# Shaping a nanobody against an aldose reductase-like protein

The target was an aldose reductase-like protein from weevils (Curculionidae), possibly a single domain of a longer chain. Its site consisted mostly of loops, bordered by helices, and mixed aromatic with polar side chains. All structures and binding outcomes here were computed, with no affinity measurements behind them.

Target: MVVPNALLLGKYEFPVVGYGTWQSNNEEELEKALNAALETGYRHIDTAYIYNNEHIIGKVLQQWISSGKLKREELFITTKLPMQAIHEDRVEPFIKESLERLQLDYVDLYLIHFPICTKPREAYSKVPFEVDDTDHIAVWKKLEEQVDAGRTRTIGVSNFNIKQIDRIVKNSRIKPACLQVEIHVFLQQRELVEFAQKNGVVVVAYCPLANPGINKFYKKLGLP

Starting nanobody: EVQLVESGGGLVQTGGSLRLSCTASGSLALFQYMGWYRQVPGTQYELVAGITMNDGTGYEDSVKGRFTISRDNAKNTLYLQMNSLKPEDTGMYYCAGKLILDPEMSWGQGTQVTVSS

Modelled complex:
């Protein structure tokens, strides 16, 4: 399958359709699914620190790369800074841990996963999140440092609203390359999309099709 | 686990208004999306209005222009303002939402809305 591309920051090719890995933390199932996706031609893998599957993805990608089936530059890897790390002191340690888990020297896109900061919590914890304060500009400046260090090629945001994006754009050296949002049948978020496009921000829609409750929600509305 | 509790239902005449509230026991900011669902007895649930974490809103066609969903994260409360009510709006109204990383929706107990002719 050939995946269409877009240009992040006018220079980095971005496959706008990719394989999402949310809720995929069973090793055998994810390995099988990821191998099938790569065989089919997917080259954009979308994950996040909080999915707790980066190490599984890293294992599969290394098998494909070391065997010569793929080159690293053919892949577009997205991961995300978790809510517990949305603090200036935690950006660098967390991207380094993600890179170690993924067994990569860099990712292609690193996103702030949600605009909400939370207190630290253990992996796989089911304890409810505890909201904490943060400054998105301070966090963004640390993300800019990761681009400078070569740990990520581009940086962006997920689940941010217009005011939050505008604030970053007006106070940043490196503008957000991408806004990842969930698209619902109710609202295509036209104002948000128009704002992002005017600022050179590529909009990526995602749908949590693997969520049973959401699938019932979409089916009632006639969505595919 | 977050608890959702609806209030504000009742009996109202055609053309009237009601404001439903849904209070969460935890932080409303942690919901990726929330919505109001309704069920007329003997029918399936239908989504009436929804709101996303990034403030995108959407409405079922039969309520557009009459209903408004909103939220106040400081009060952990989701609202549904229902204007120009019609008898077909009668039903049990439920608040529901999906917490970040939770594979299942959280649901309230429901509040009855009855619109008389």
């Amino acid at each position: 399958m050939v995946v269409p591309n877009a240009l992040l920051l006018g220079k980095y090719e971005f496959p706008v359709v990719g394989y999402g890995t949310w809720q995929s933390n069973n090793e055998e199932e994810l390995e099988k699914a990821l191998n099938a996706a790569l065989e089919t031609g997917y080259r954009h893998i979308d994950t996040a620190y909080i999915y707790n599957n980066e190490h599984i993805i890293g294992k599969v990608l290394q098998q494909w790369i070391s065997s010569g089936k793929l080159k690293r530059e053919e892949l577009f890897i997205t991961t995300k800074l978790p809510m517990q790390a949305i603090h200036e002191d935690r950006v660098e340690p967390f991207i380094k841990e993600s890179l170690e888990r993924l067994q990569l020297d860099y990712v292609d896109l690193y996103l702030i996963h949600f605009p909400i900061c939370t207190k630290p919590r253990e992996a796989y914890s089911k304890v409810p999140f505890e909201v904490d304060d943060t400054d998105h500009i301070a966090v963004w400046k640390k993300l800019e440092e990761q681009v400078d260090a070569g740990r990520t090629r581009t940086i962006g945001v997920s689940n941010f609203n217009i005011k939050q994006i505008d604030r970053i754009v007006k106070n940043s050296r490196i503008k957000p390359a991408c806004l990842q949002v969930e698209i619902h049948v109710f609202l295509q978020q036209r104002e948000l999309v128009e704002f992002a496009q005017k600022n050179g921000v590529v909009v990526v829609a995602y749908c949590p099709l693997a969520n049973p409750g959401i699938n019932k929600f979409y089916k009632k509305l006639g969505l595919p | 686990e977050v608890q959702l509790v609806e209030s504000g239902g009742g009996l109202v005449q055609t053309g009237g208004s009601l404001r439903l509230s849904c209070t969460a026991s935890g932080s409303l900011a942690l919901f990726q999306y929330m919505g109001w669902y309704r069920q007329v007895p003997g029918t399936q649930y239908e989504l009436v209005a929804g709101i996303t974490m990034n403030d995108g809103t959407g409405y079922e066609d039969s309520v557009k222009g009459r209903f408004t969903i909103s939220r106040d994260n400081a009060k952990n409360t989701l609202y549904l303002q229902m204007n120009s009510l019609k008898p077909e709006d009668t039903g049990m109204y439920y608040c529901a939402g999906k917490l970040i990383l939770d594979p299942e929706m959280s649901w309230g107990q429901g509040t009855q809305v009855t619109v008389s002719s």

Residues were numbered sequentially along each chain, not by an antibody scheme. Each step made a pair of substitutions in the reference, the best design so far. Substituted residues were always the binder's, and the residues they contacted the target's.

## CDR2 and the surface around target Phe186

The first step put asparagine in place of Gly50 and arginine in place of Tyr59, both of which grazed Phe186. Predicted binding was essentially unchanged. Asn50 brushed Gln188 and Arg59 found no lasting partner, suggesting that both positions were peripheral.

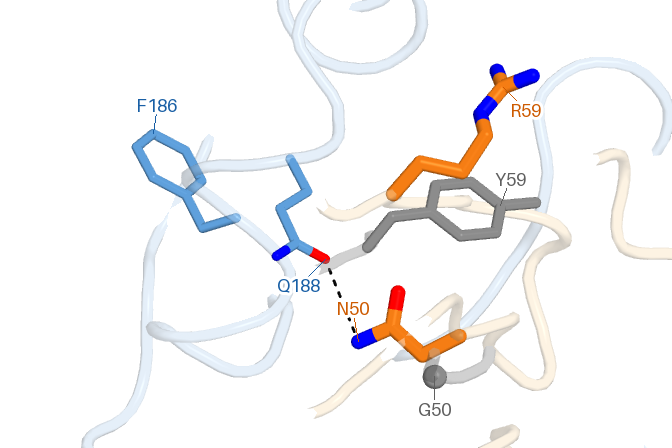
Asn50 and Arg59 near target Phe186 and Gln188, with old side chains gray, new ones orange and target residues blue. Only one of the repeated predictions is pictured each time, with dashes for its possible hydrogen bonds; a bond that most other predictions lack is treated as absent in the text.

Next came histidine in place of Tyr59, and isoleucine in place of CDR3's Leu101, which rested against Ile50 and Phe129. Predicted affinity held level. His59 lacked a stable contact, and Ile101 kept only Ile50; a new contact between binder Glu60 and target Lys220 may have compensated.

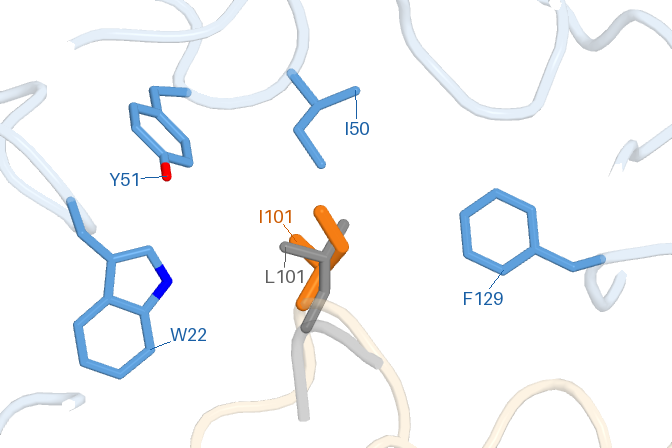
Isoleucine in place of Leu101, with target Ile50 and Phe129.

Glutamate in place of Ser27, which skimmed Val131, accompanied glutamine in place of Gly50, beside Phe186. Predicted binding stayed about the same. The nanobody repositioned, with Glu27 against Val131 and Gln50 hydrogen-bonded to His184, but these contacts perhaps only repaid the cost of burying polar groups.

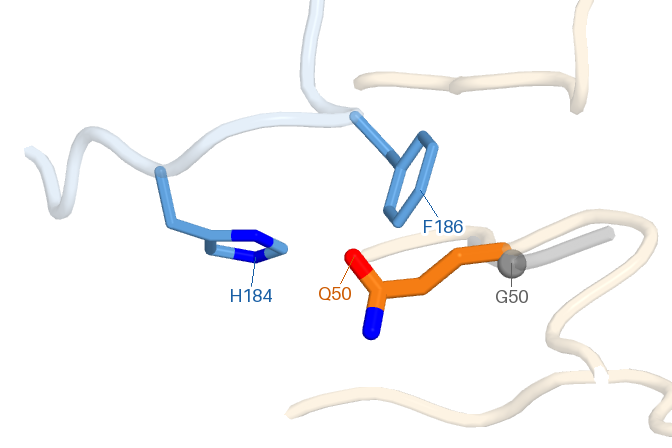
Glutamine in place of Gly50, with target His184 and Phe186.

Histidine was then tried in place of both Tyr33, which lay against His184 and Ile214, and Gly56, which brushed Leu187 and Gln189. Predicted affinity decreased, so the starting design remained the reference. His33 met Phe217 and His56 met Gln189. A ring might have fitted poorly where glycine had been, though neither substitution was isolated.

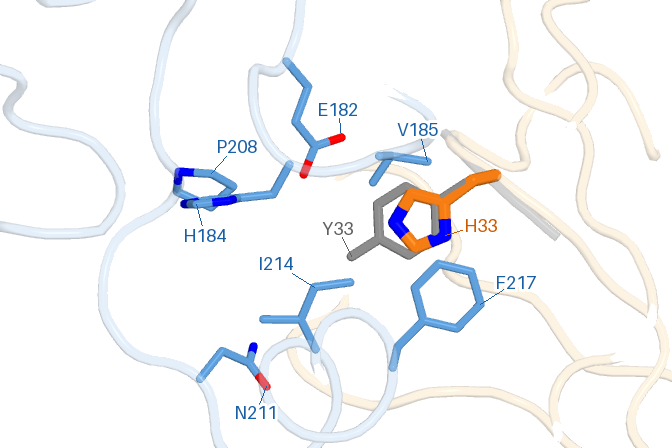
Histidine in place of Tyr33, with target His184, Ile214 and Phe217.

## CDR3 and the neighboring loops

This step placed leucine in place of CDR1's Ala29, which just reached Ile116, and arginine in place of Lys98, which leaned on Trp22. Predicted binding was stronger, and the pair entered the reference. Leu29 settled against Ile116, while Arg98 formed a salt bridge with Glu182. Both nonpolar burial and charge pairing plausibly helped.

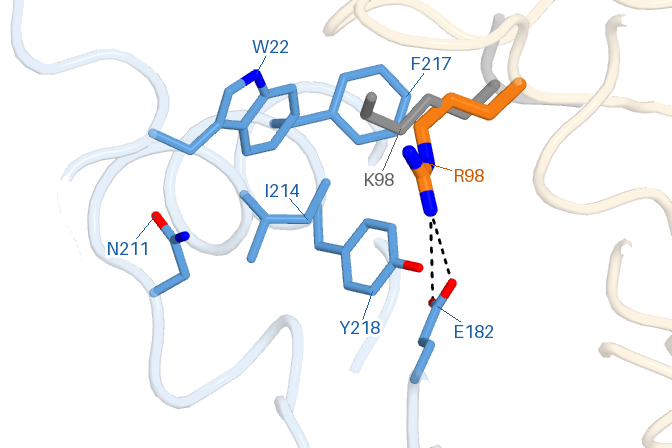
Arginine in place of Lys98, with target Trp22 and Glu182.

Aspartate in place of Gly58, lightly touching Phe186 and Leu187, came with phenylalanine in place of Leu101, now against Ile50 alone. Predicted affinity hardly moved. The binder shifted, Asp58 grazed Gln188, and Phe101 reached Ile50, His113, Phe114 and Phe129. The contacts did not explain why this broader packing brought no gain.

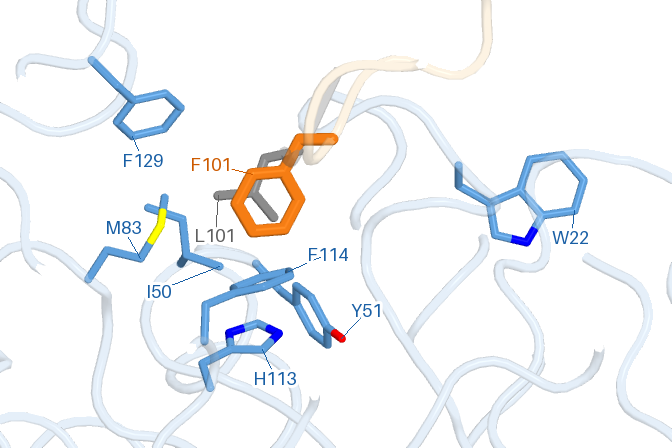
Phenylalanine in place of Leu101, with target Ile50, His113, Phe114 and Phe129.

The following step used aspartate in place of Thr57, whose backbone hydrogen-bonded to that of Gln188, and alanine in place of Leu101, beside Ile50. Again, predicted binding was comparable. Asp57 kept only glancing contacts and Ala101 met Phe129. Position 101 apparently accepted nonpolar side chains of very different sizes.

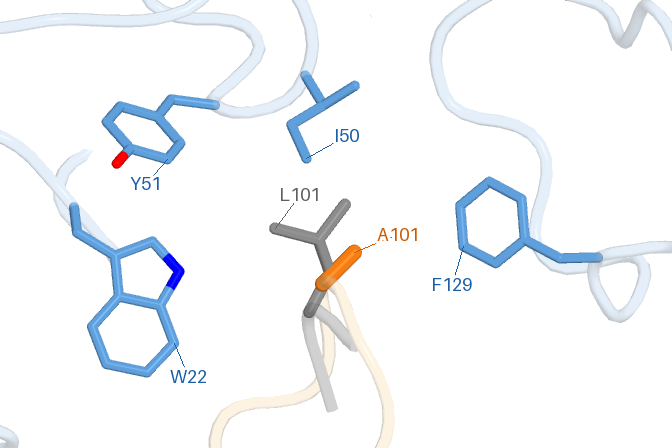
Alanine in place of Leu101, with target Ile50 and Phe129.

Isoleucine in place of the same Thr57 was paired with valine in place of Ile100, which contacted Met83 and Phe114. Predicted affinity increased, and both were carried forward. Ile57 only skimmed Gln188, but Val100 added Phe129 to its partners. Binder Leu101 regained Phe129, and binder Gln32 hydrogen-bonded to Asn159. The smaller valine may have let CDR3 seat better.

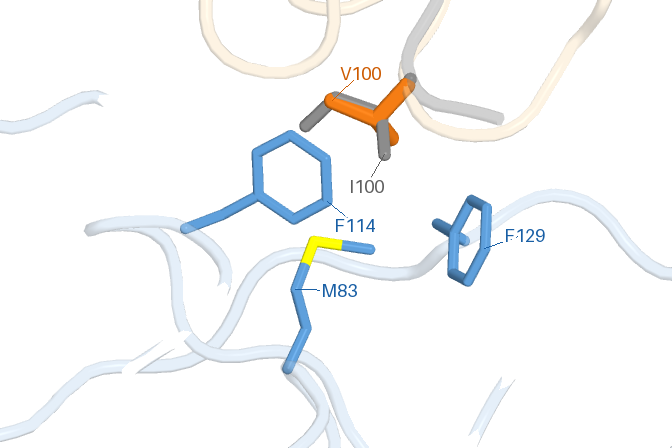
Valine in place of Ile100, with target Met83, Phe114 and Phe129.

Then came threonine in place of Met53, which lay against Phe114 and Pro115, and isoleucine in place of Pro103, next to Gln23. Predicted binding was weaker. Thr53 moved to Asn159, Ile103 contacted Trp22 and Gln23, and binder Gln32 lost its bond to Asn159. Removing proline may have loosened CDR3.

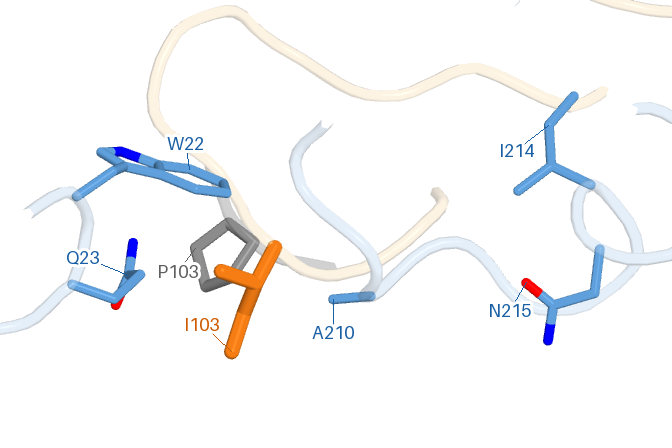
Isoleucine in place of Pro103, with target Trp22 and Gln23.

## The polar patch around target Asn159, Glu182 and Gln189

Histidine in place of Tyr33, by now without a persistent partner, returned with alanine in place of Gly56, which grazed Gln189. Predicted affinity was little altered. His33 met Phe217 and Ala56 met Gln189, while binder Asn54 traded its Gln189 hydrogen bond for bonds to the target backbone. This hinted that bulk at 56 had caused the earlier decrease, although the references differed.

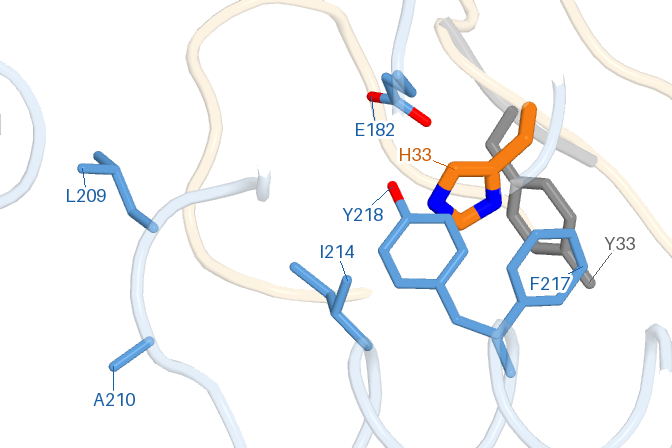
Histidine in place of Tyr33, with target Ile214 and Phe217.

Aspartate in place of Tyr33 was combined with arginine in place of Asn54, which contacted Asn159, Phe160 and Asn161 and hydrogen-bonded to Gln189. Predicted affinity fell. The nanobody moved, and Arg54 bonded to Asn159 and the Glu182 backbone instead. Asp33 sat close to the like-charged Glu182, a probable source of repulsion.

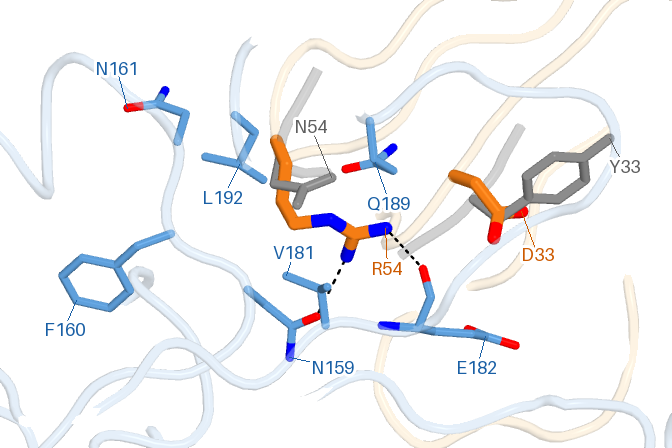
Arginine in place of Asn54 and aspartate in place of Tyr33, with target Asn159, Glu182 and Gln189.

Serine went in place of Asp55, a hydrogen-bond partner of Asn161, and tyrosine in place of Asp102, which brushed Trp22. The result was weaker predicted binding. Ser55 and Tyr102 only grazed Asn161 and Phe129, respectively, so the lost hydrogen bond was a likely cost.

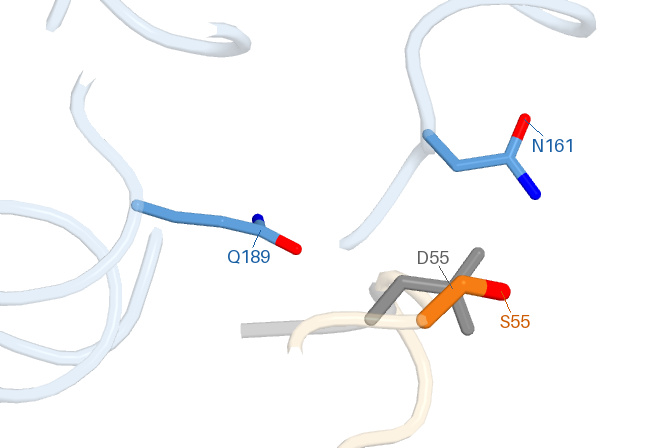
Serine in place of Asp55, with target Asn161 and Gln189.

Another step introduced serine in place of Arg98, salt-bridged to Glu182, and phenylalanine in place of Pro103, beside Gln23. Predicted affinity decreased. Ser98 merely skimmed Asn211, and Phe103 lay against Tyr19. That aromatic contact seemingly could not offset losing the salt bridge and the proline.

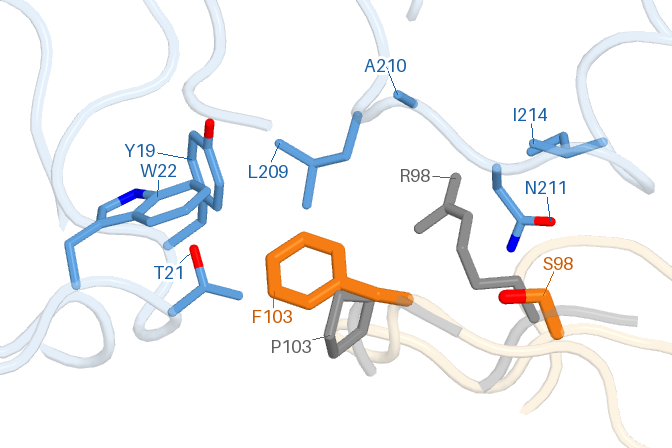
Serine in place of Arg98 and phenylalanine in place of Pro103, with target Tyr19 and Asn211.

Aspartate in place of Asn54, the partner of Asn159, Phe160, Asn161 and Gln189, joined histidine in place of Leu101, which contacted Ile50, Phe114 and Phe129. Predicted binding weakened. Asp54 kept the Gln189 bond but left Phe160 and Asn161, while His101 kept leucine's neighbors. Burying either a charge or a polar ring could have been costly.

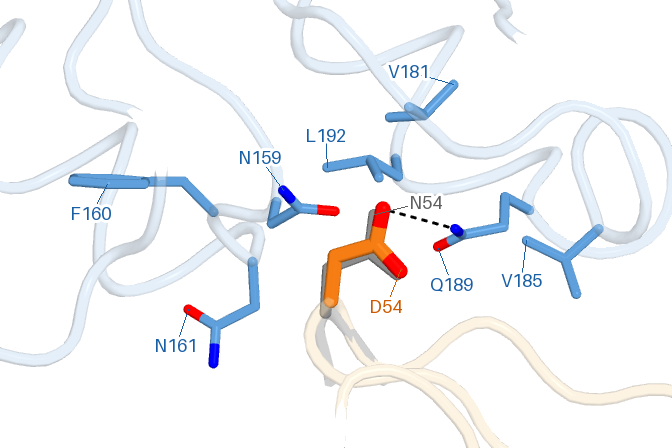
Aspartate in place of Asn54, with target Asn159, Asn161, Gln189 and Leu192.

Serine in place of Thr52, which brushed Gln189, was tested with isoleucine in place of Met53, against Phe114 and Pro115. Predicted affinity increased, making this the reference. Ser52 lightly touched His184, Leu187 and Gln189, Ile53 met Asn159, and binder Gln32 exchanged its hydrogen bond to Tyr206 for one to Glu182. Since Thr53 had also reached Asn159, that contact alone did not explain the gain.

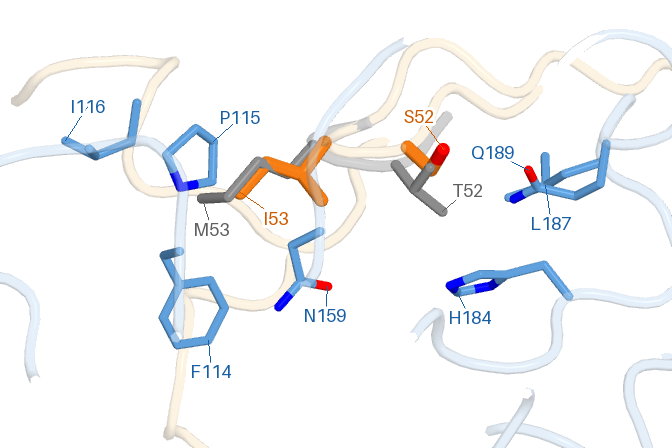
Serine in place of Thr52 and isoleucine in place of Met53, with target Phe114, Asn159 and Gln189.

Aspartate in place of the new Ser52, close to His184, Leu187 and Gln189, came with tryptophan in place of Tyr59, still grazing Phe186. Predicted binding was weaker. Asp52 hydrogen-bonded to Gln189 but lay against Leu187, perhaps a poor setting for a charge. Trp59 found no lasting partner.

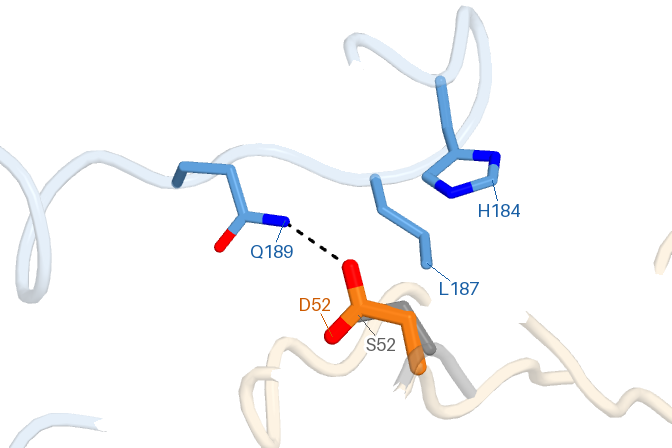
Aspartate in place of Ser52, with target His184, Leu187 and Gln189.

Alanine was put in place of both Asn54, which engaged Asn161, Gln189 and Leu192, and Arg98, which engaged Glu182 and Ile214. Predicted affinity dropped. Ala54 made only faint contacts, Ala98 had no stable ones, and binder Gln32 lost its bonds to Asn159 and Glu182. The truncations probably unsettled a shared polar network.

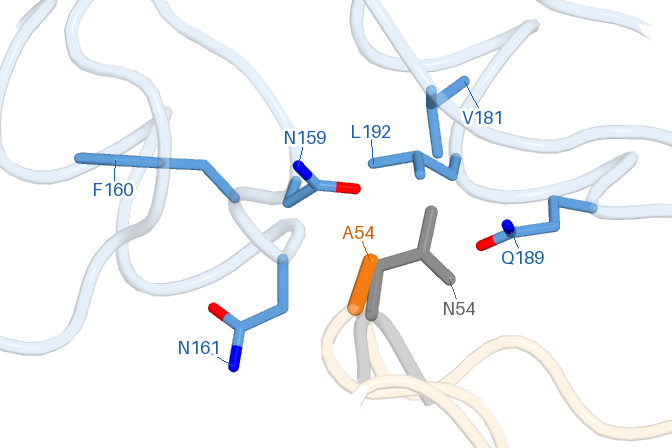
Alanine in place of Asn54, with target Asn161, Gln189 and Leu192.

## The assembled interface

The best design carried Leu29, Ser52, Ile53, Ile57, Arg98 and Val100. Its predicted binding was far stronger than that of the starting nanobody, and its interface was modelled with confidence.

Final nanobody: EVQLVESGGGLVQTGGSLRLSCTASGSLLLFQYMGWYRQVPGTQYELVAGISINDGIGYEDSVKGRFTISRDNAKNTLYLQMNSLKPEDTGMYYCAGRLVLDPEMSWGQGTQVTVSS

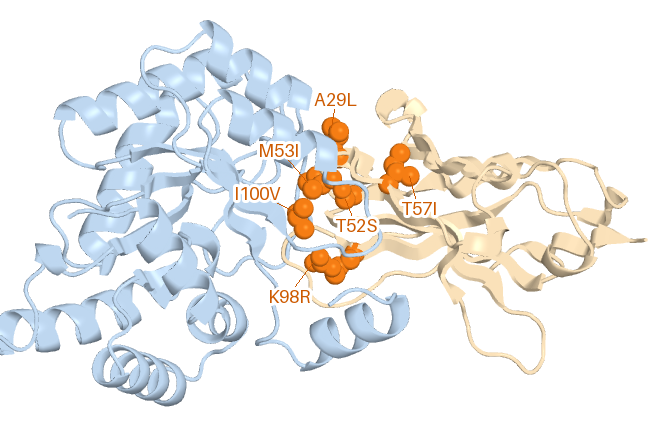
The final complex, with the target pale blue, the binder pale orange and side chains that differ from the start as orange spheres.

The predictions favored nonpolar side chains over the target's hydrophobic surface: binder Leu29 on Ile116, Leu30 on Phe129 and Val131, Val100 on Met83, Phe114 and Phe129, and Leu101 on Ile50, Phe114 and Phe129. Extra bulk at 101 brought no advantage.

At the polar patch, they favored binder Arg98 paired with Glu182, Gln32 bonded to Asn159 and Glu182, a neutral Asn54 bonded to Gln189, and Asp55 bonded to Asn161. Nearby, the preferred binder had a small serine at 52 and isoleucines at 53 and 57, the latter bonding to Gln188 through its backbone.

The predictions argued against acidic residues at binder positions 33, 52 and 54, histidine at 56 or 101, shortening Arg98, and replacing Asn54, Asp55 or Pro103. Because every substitution came with a partner, these preferences remained inferences rather than isolated effects.